Interviewer: The target is a bacterial CCA-adding enzyme C-terminal domain-containing protein: MRLSGDLRDYLMKLTRLHLRPIALAGEGVTDSAVRRLMREAGEDVDDLMILCRADITTKQVARQARYMANFERVEVLMADVMVRDEMRAFQSPVRGDEIMAVCGIEPGPVVGRLKTAIEEAILEGQIENTHAAALAYLHEIKDGIINAGD

The starting design is a 94-residue minibinder: SNFAQMMSKIIELLEKIENGEMTIEEVVEELKKRPLLLQFFKRLMERGGIFLFMKHFMKKMKGESPEVIKKAKRYQKKMKKIYKLIKKQEAENQ

This is the structural model for those sequences.
Amino acid sequence: MRLSGDLRDYLMKLTRLHLRPIALAGEGVTDSAVRRLMREAGEDVDDLMILCRADITTKQVARQARYMANFERVEVLMADVMVRDEMRAFQSPVRGDEIMAVCGIEPGPVVGRLKTAIEEAILEGQIENTHAAALAYLHEIKDGIINAGD
Amino acid sequence: SNFAQMMSKIIELLEKIENGEMTIEEVVEELKKRPLLLQFFKRLMERGGIFLFMKHFMKKMKGESPEVIKKAKRYQKKMKKIYKLIKKQEAENQ
Repeated sequence: MRLSGDLRDYLMKLTRLHLRPIALAGEGVTDSAVRRLMREAGEDVDDLMILCRADITTKQVARQARYMANFERVEVLMADVMVRDEMRAFQSPVRGDEIMAVCGIEPGPVVGRLKTAIEEAILEGQIENTHAAALAYLHEIKDGIINAGD
Repeated sequence: SNFAQMMSKIIELLEKIENGEMTIEEVVEELKKRPLLLQFFKRLMERGGIFLFMKHFMKKMKGESPEVIKKAKRYQKKMKKIYKLIKKQEAENQ
């Protein structure tokens, strides 16, 4: 029976990468090293980490504990990178300086409230994530939020 | 993407709570079996994950109806309960 192309690629990827997380943990982990590993592992990063954790074997309790502690640090940094990258990639289609110009207002908490309202409308699906939709929405809400101020 | 895959796994667990198939406590124990997913969930909750959850959930449901929004809010409450229990258990182990 012949393996499918996808299954063969999966198995070859995991075999190629399965020692990398342990090696990474032994050298002092950095964001860039973690990002490279995550990029190479792609969709299979969780499976890779489960495989690596299962492979940890040592005859000494202290060595096993050290490997597991280092492994946990790699897992924490991977999770942190995933969330930070997604937050950075999320950008409001209307920037704060544009809100100030459109609304004729100075920097301050009201600008932040307008930006947050636009972001929430996009995330809840009230408007599209486009500059045109966000700008139209800004015009709809600006007087209410500016006048409620403080 | 790694983020989208992890978020989908979180949503599956929340659906099991919603359907009565698992309790909050059982989901916490399941997360402990998947250390990367556990760490992803913790970082999500600590770094503004309500926004990111809503973005992903709306995309998965292909809709923004009042019913989908209400469901998303119920899931957010479950996420907060899960996170609270995780933090309580970690404090007890110190």

Where do they meet?

Designer: On a mostly helical target surface, where hydrophobic Val45, Met49, Met78, Met82, Val83 and Leu123 lie among acidic Asp46, Asp80 and Glu86. Every binding verdict, like every structure here, comes from prediction rather than measurement.

Interviewer: Should I expect N2D, F3Y, K9R and R43F to leave binding intact, or change it?

Designer: Change it, much for the worse, in the prediction. The starting binder's Lys9 pairs with target Asp46, and its Arg43 lies against target Asp80. Phenylalanine may suit that acid poorly, but no reliable pose emerges to show it.

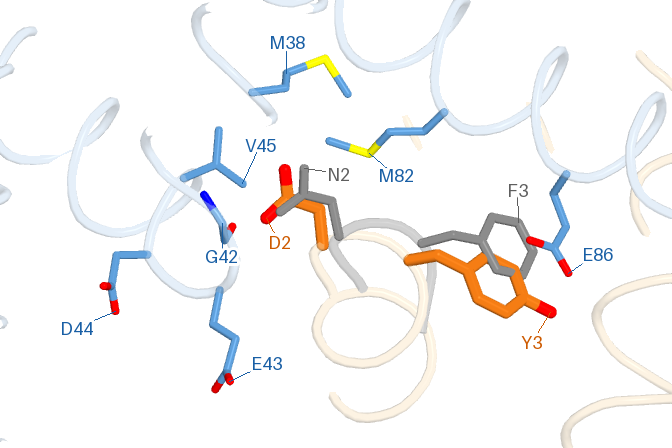
N2D and F3Y overlaid on the earlier pose near target Met38 and Glu86, with old side chains gray, new ones orange and target residues blue. Only one of the repeated predictions is pictured each time, with dashes for its possible hydrogen bonds; some don't hold up in repeat predictions, and the text doesn't count them.

Interviewer: Do F3R, Q39Y, M54F and K55F impair binding?

Designer: Yes, predicted binding is severely impaired, with no dependable placement. K55F removes the charge that pairs with target Glu86, though any of these mutations could be responsible.

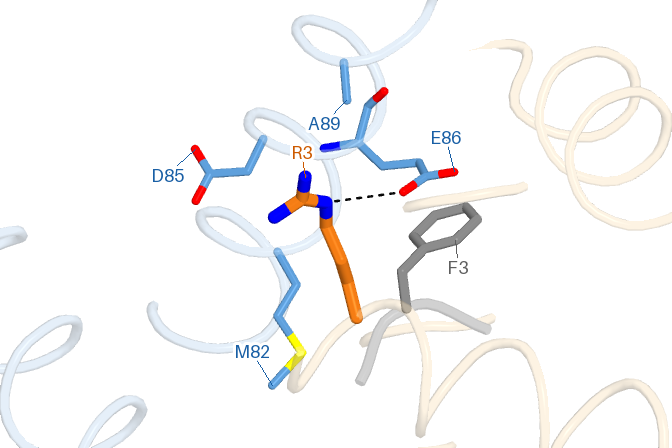
F3R beside target Met82, Asp85 and Glu86.

Interviewer: Tell me whether the M6E, L52I variant gains or loses affinity.

Designer: Neither; predicted affinity is about the same, so the starting design remains the incumbent. The pose differs, however. Binder residue 6 leaves target Asp46 and Met82, while residue 52 moves from target Glu86 and Met87 to the patch around Val45, Met49 and Met78.

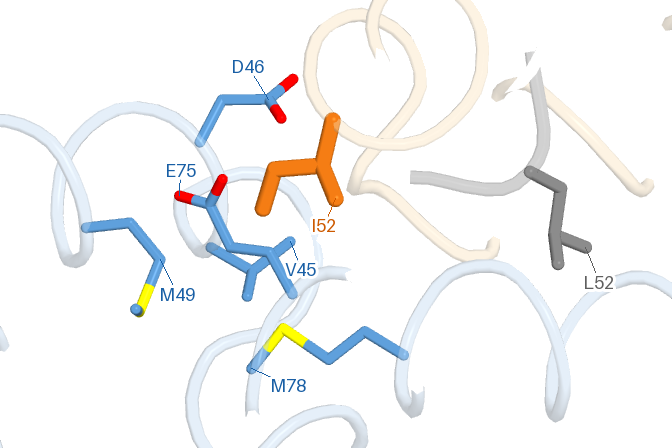
L52I near target Val45, Met49 and Met78, with the old binder overlaid on the new pose.

Interviewer: How would N2W, P35D, R43K and M58N change engagement?

Designer: They weaken modelled engagement sharply, leaving the pose uncertain. Binder Asn2 hydrogen-bonds to the backbone of target Met38, which bulky tryptophan might not manage.

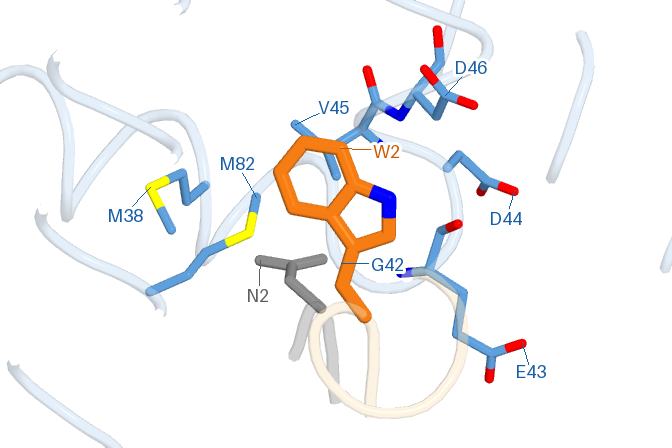
N2W overlaid on the earlier pose near target Met38 and Gly42.

Interviewer: Can you tell me whether L36K and E64Q damage the interface?

Designer: Yes, binding is predicted to suffer badly, and no convincing pose remains. Binder Glu64 only grazes the target, whereas Leu36 nestles against target Val45, Met49, Met78 and Met82. Burying a charge there is the likelier problem.

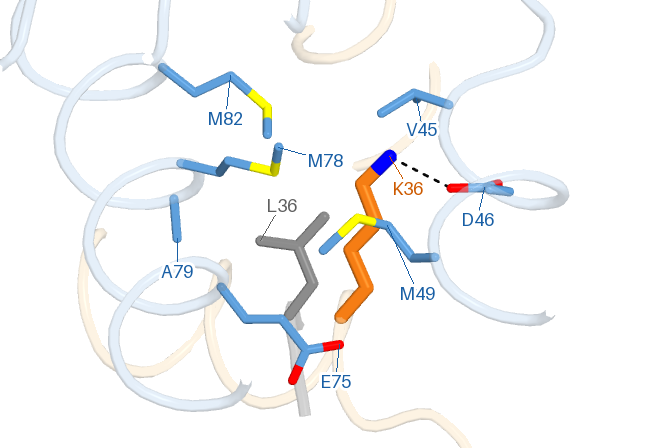
L36K among target Val45, Met49, Met78 and Met82.

Interviewer: Should I expect P35T, F40H, F51W and K55I to preserve binding, or change it?

Designer: Expect a large change for the worse, without a trustworthy pose. Binder Phe40 covers target Met82 and Val83, and the more polar histidine may cover them poorly, although its effect isn't isolated.

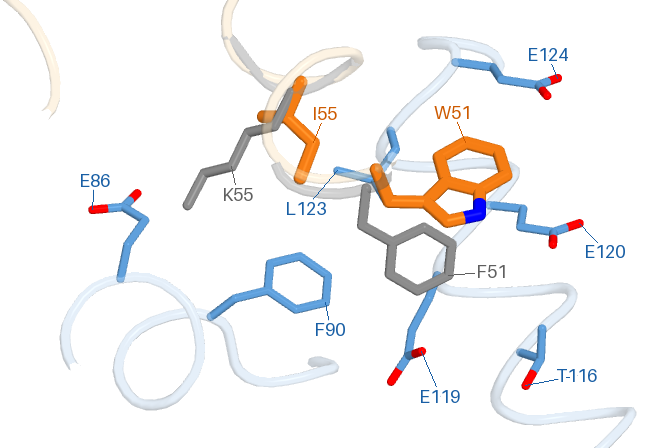
F51W and K55I overlaid on the earlier pose near target Glu86, Phe90 and Leu123.

Interviewer: Do F3H, P35Y, L44I and L52V impair binding?

Designer: Yes, computed binding falls steeply. Binder Phe3 and Leu52 rest against target Glu86, and binder Pro35 against target Arg53. The variant can't be placed reliably, so the cause stays open.

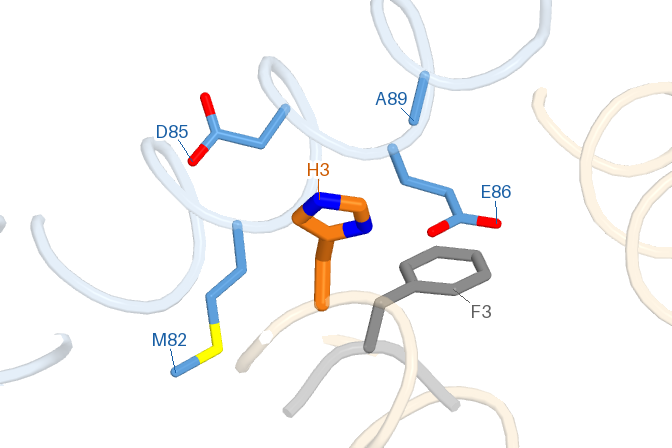
F3H beside target Met82 and Glu86.

Interviewer: Does the Q39S, F51P, M54Q, M58R variant gain or lose affinity?

Designer: It gains predicted affinity and becomes the incumbent. Both methionines only brushed target Leu123; their replacements hydrogen-bond to the backbone of target Asn129. Binder Pro51 sits on target Ile122 and Leu123, where phenylalanine met Glu119 and Leu123. Better anchoring plausibly outweighs binder Ser39's lighter contact with target Val76 and a lost salt bridge to target Glu86.

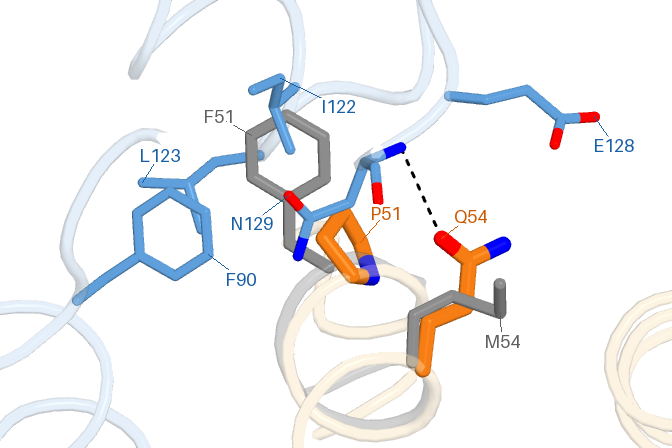
F51P and M54Q near target Ile122, Leu123 and Asn129, with the old binder overlaid on the new pose.

Interviewer: How would L36I and K73F change that incumbent's engagement?

Designer: They greatly weaken predicted engagement, and the pose becomes unreliable. K73F removes a salt bridge to target Glu128, while isoleucine's different branching may fit the target's methionine patch badly.

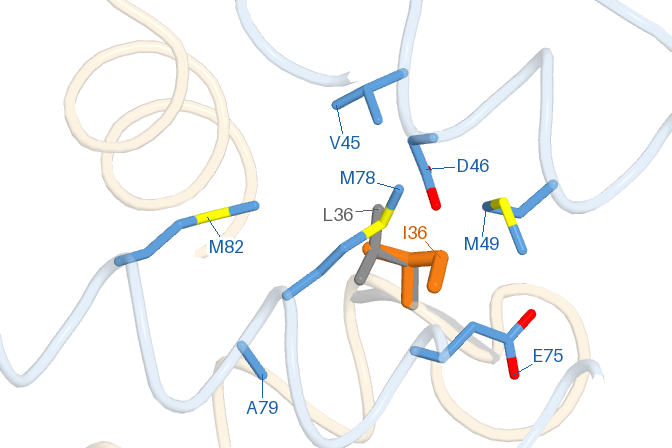
L36I overlaid on the earlier pose among target Met49, Met78 and Met82.

Interviewer: Would R47Q and G48V damage the interface?

Designer: No, binding is predicted to benefit, and both are carried forward. Binder Arg47 paired with target Asp80 but sat near target Arg84; glutamine keeps contact with target Val83 and presumably relieves the repulsion. Binder Val48 leans on target Leu123, which glycine scarcely reached, and binder Lys55 regains its bridge to target Glu86.

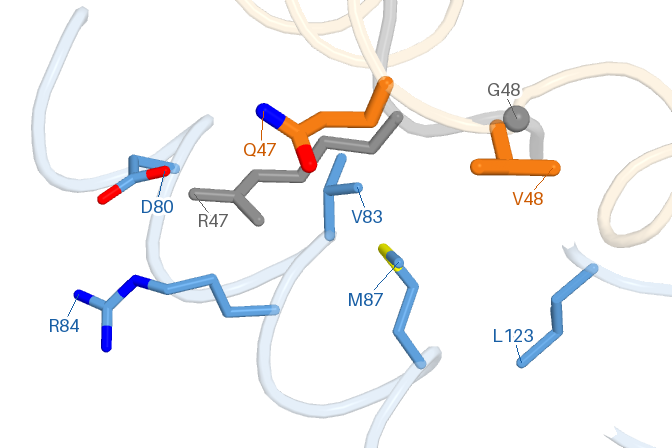
R47Q and G48V with target Asp80, Val83, Arg84 and Leu123.

Interviewer: Should I expect K33S, L37R, Q47I and K73N to leave binding intact?

Designer: No, predicted binding changes greatly for the worse. Binder Arg37 pairs with target Asp46, and binder Ile47 reaches target Met87, but the pose shifts. Binder Asn2 loses target Met38, and the salt bridges from binder positions 9 and 73 disappear. Together those losses may outweigh the gains.

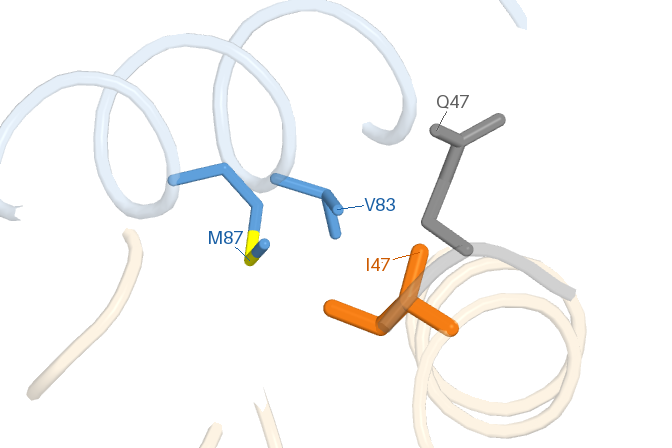
Q47I beside target Val83 and Met87.

Interviewer: Do F3R and S39L impair binding?

Designer: Yes, heavily, according to the prediction. Binder Arg3 gains salt bridges to target Asp85 and Glu86, and binder Leu39 adds target Val76. However, phenylalanine's contact with target Val83 goes, as does a backbone hydrogen bond to target Asp46. The contacts don't readily explain so large a drop.

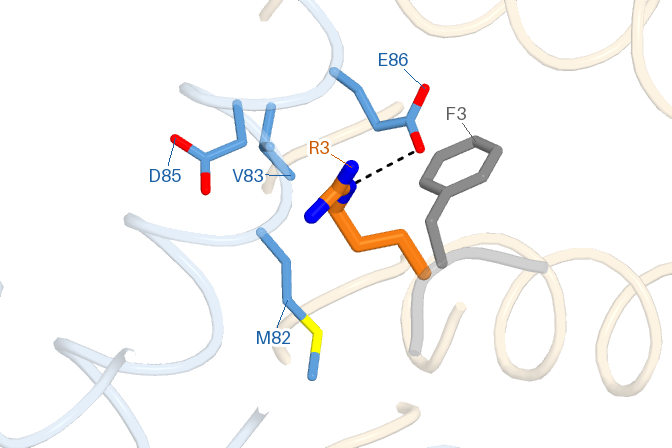
F3R with target Val83, Asp85 and Glu86.

Interviewer: Tell me whether the K33A, P35E variant gains or loses affinity.

Designer: It loses predicted affinity. Binder residue 33 skims target Ile50 either way. Binder Glu35 keeps proline's contact with target Arg53 but approaches target Glu75, suggesting charge repulsion.

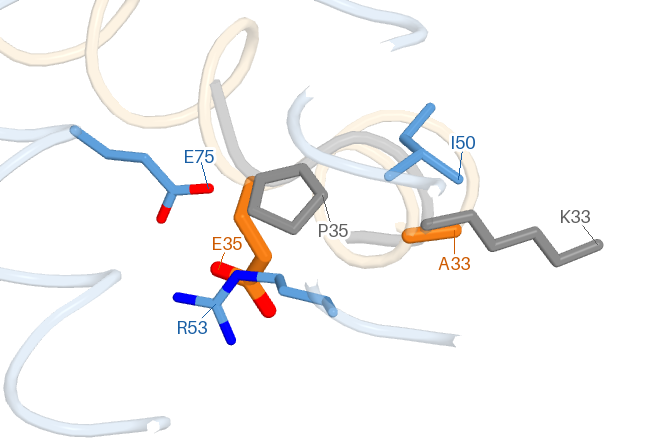
P35E and K33A near target Ile50, Arg53 and Glu75.

Interviewer: How would L36K and P51W change engagement?

Designer: They weaken computed engagement drastically, with no credible pose. Lysine again replaces the leucine on the hydrophobic patch, and tryptophan may crowd target Ile122 and Leu123, where proline fits.

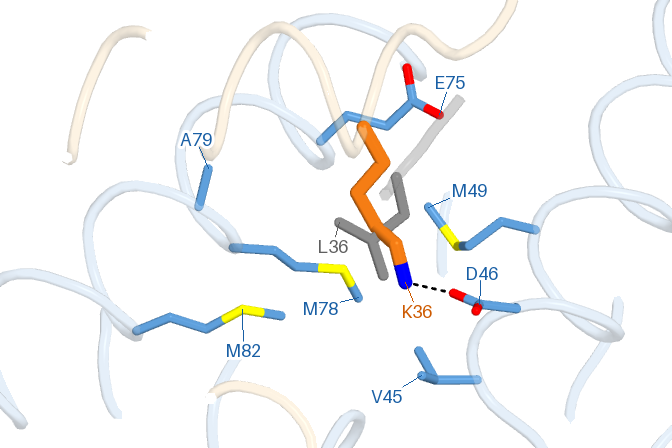
L36K with target Val45, Met49 and Met78.

Interviewer: Can you say whether L37P and L52M damage the interface?

Designer: Yes, binding is expected to suffer greatly, and the placement is unresolved. Binder Leu52 touches target Glu86, and binder Leu37's backbone hydrogen-bonds to target Asp46. Proline lacks an amide hydrogen, so it could break that bond or distort the helix.

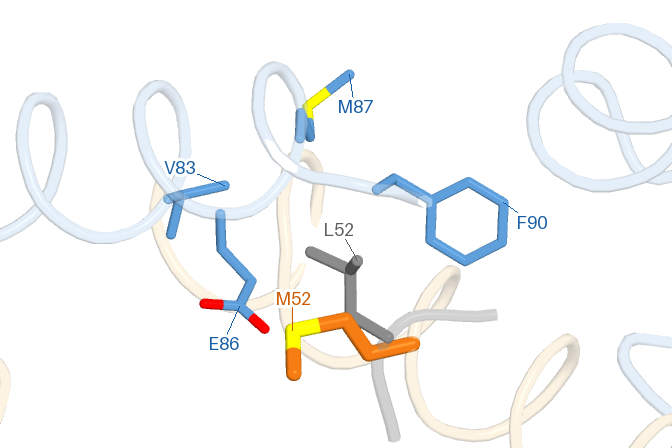
L52M overlaid on the earlier pose near target Glu86, Met87 and Phe90.

Interviewer: Should I expect L37K and K55Q to leave binding intact, or change it?

Designer: Change it for the better, by prediction, and both are kept. Binder Gln55 replaces the salt bridge to target Glu86 with a hydrogen bond and lies against target Phe90. Binder positions 37 and 9 lose their bonds to target Asp46, but binder Arg34 gains a bridge to target Asp47, so the benefit may be partly indirect.

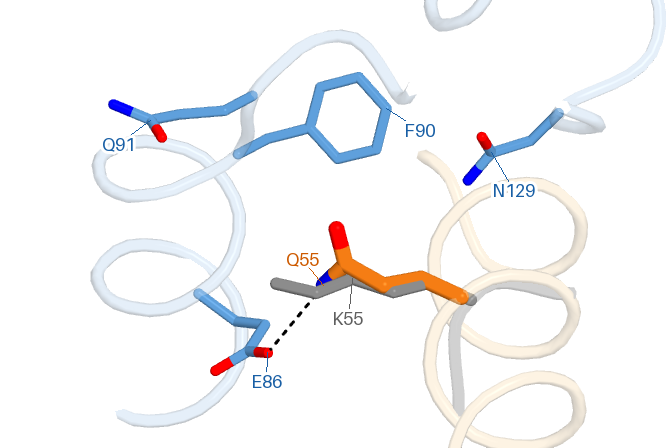
K55Q beside target Glu86 and Phe90.

Interviewer: Which design is best overall?

Designer: The one carrying L37K, Q39S, R47Q, G48V, F51P, M54Q, K55Q and M58R, predicted to bind far better than the start, with a confidently modelled interface: SNFAQMMSKIIELLEKIENGEMTIEEVVEELKKRPLKLSFFKRLMEQVGIPLFQQHFRKKMKGESPEVIKKAKRYQKKMKKIYKLIKKQEAENQ

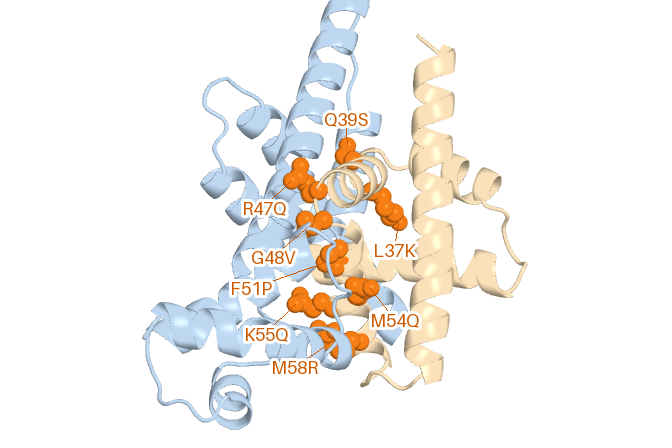
The final complex, target pale blue and binder pale orange, with side chains that differ from the start as orange spheres.

Interviewer: What does this target want from a binder?

Designer: The predictions favor a hydrophobic center: binder Leu36 on the target's methionine patch, binder Phe40 and Leu44 on target Val83, and compact binder Val48 and Pro51 on target Leu123.

Around it, they favor hydrogen bonds from binder Asn2, Gln54 and Arg58 to the target's backbone, neutral glutamines at binder positions 47 and 55, and binder Arg34 and Arg43 facing target acids.

They disfavor variants with lysine or isoleucine at binder position 36, proline at 37, an acid at 35, or replacements for Asn2 and Phe3. Extra salt bridges alone guarantee nothing. Because the mutations all come in groups, each single-position preference remains an inference.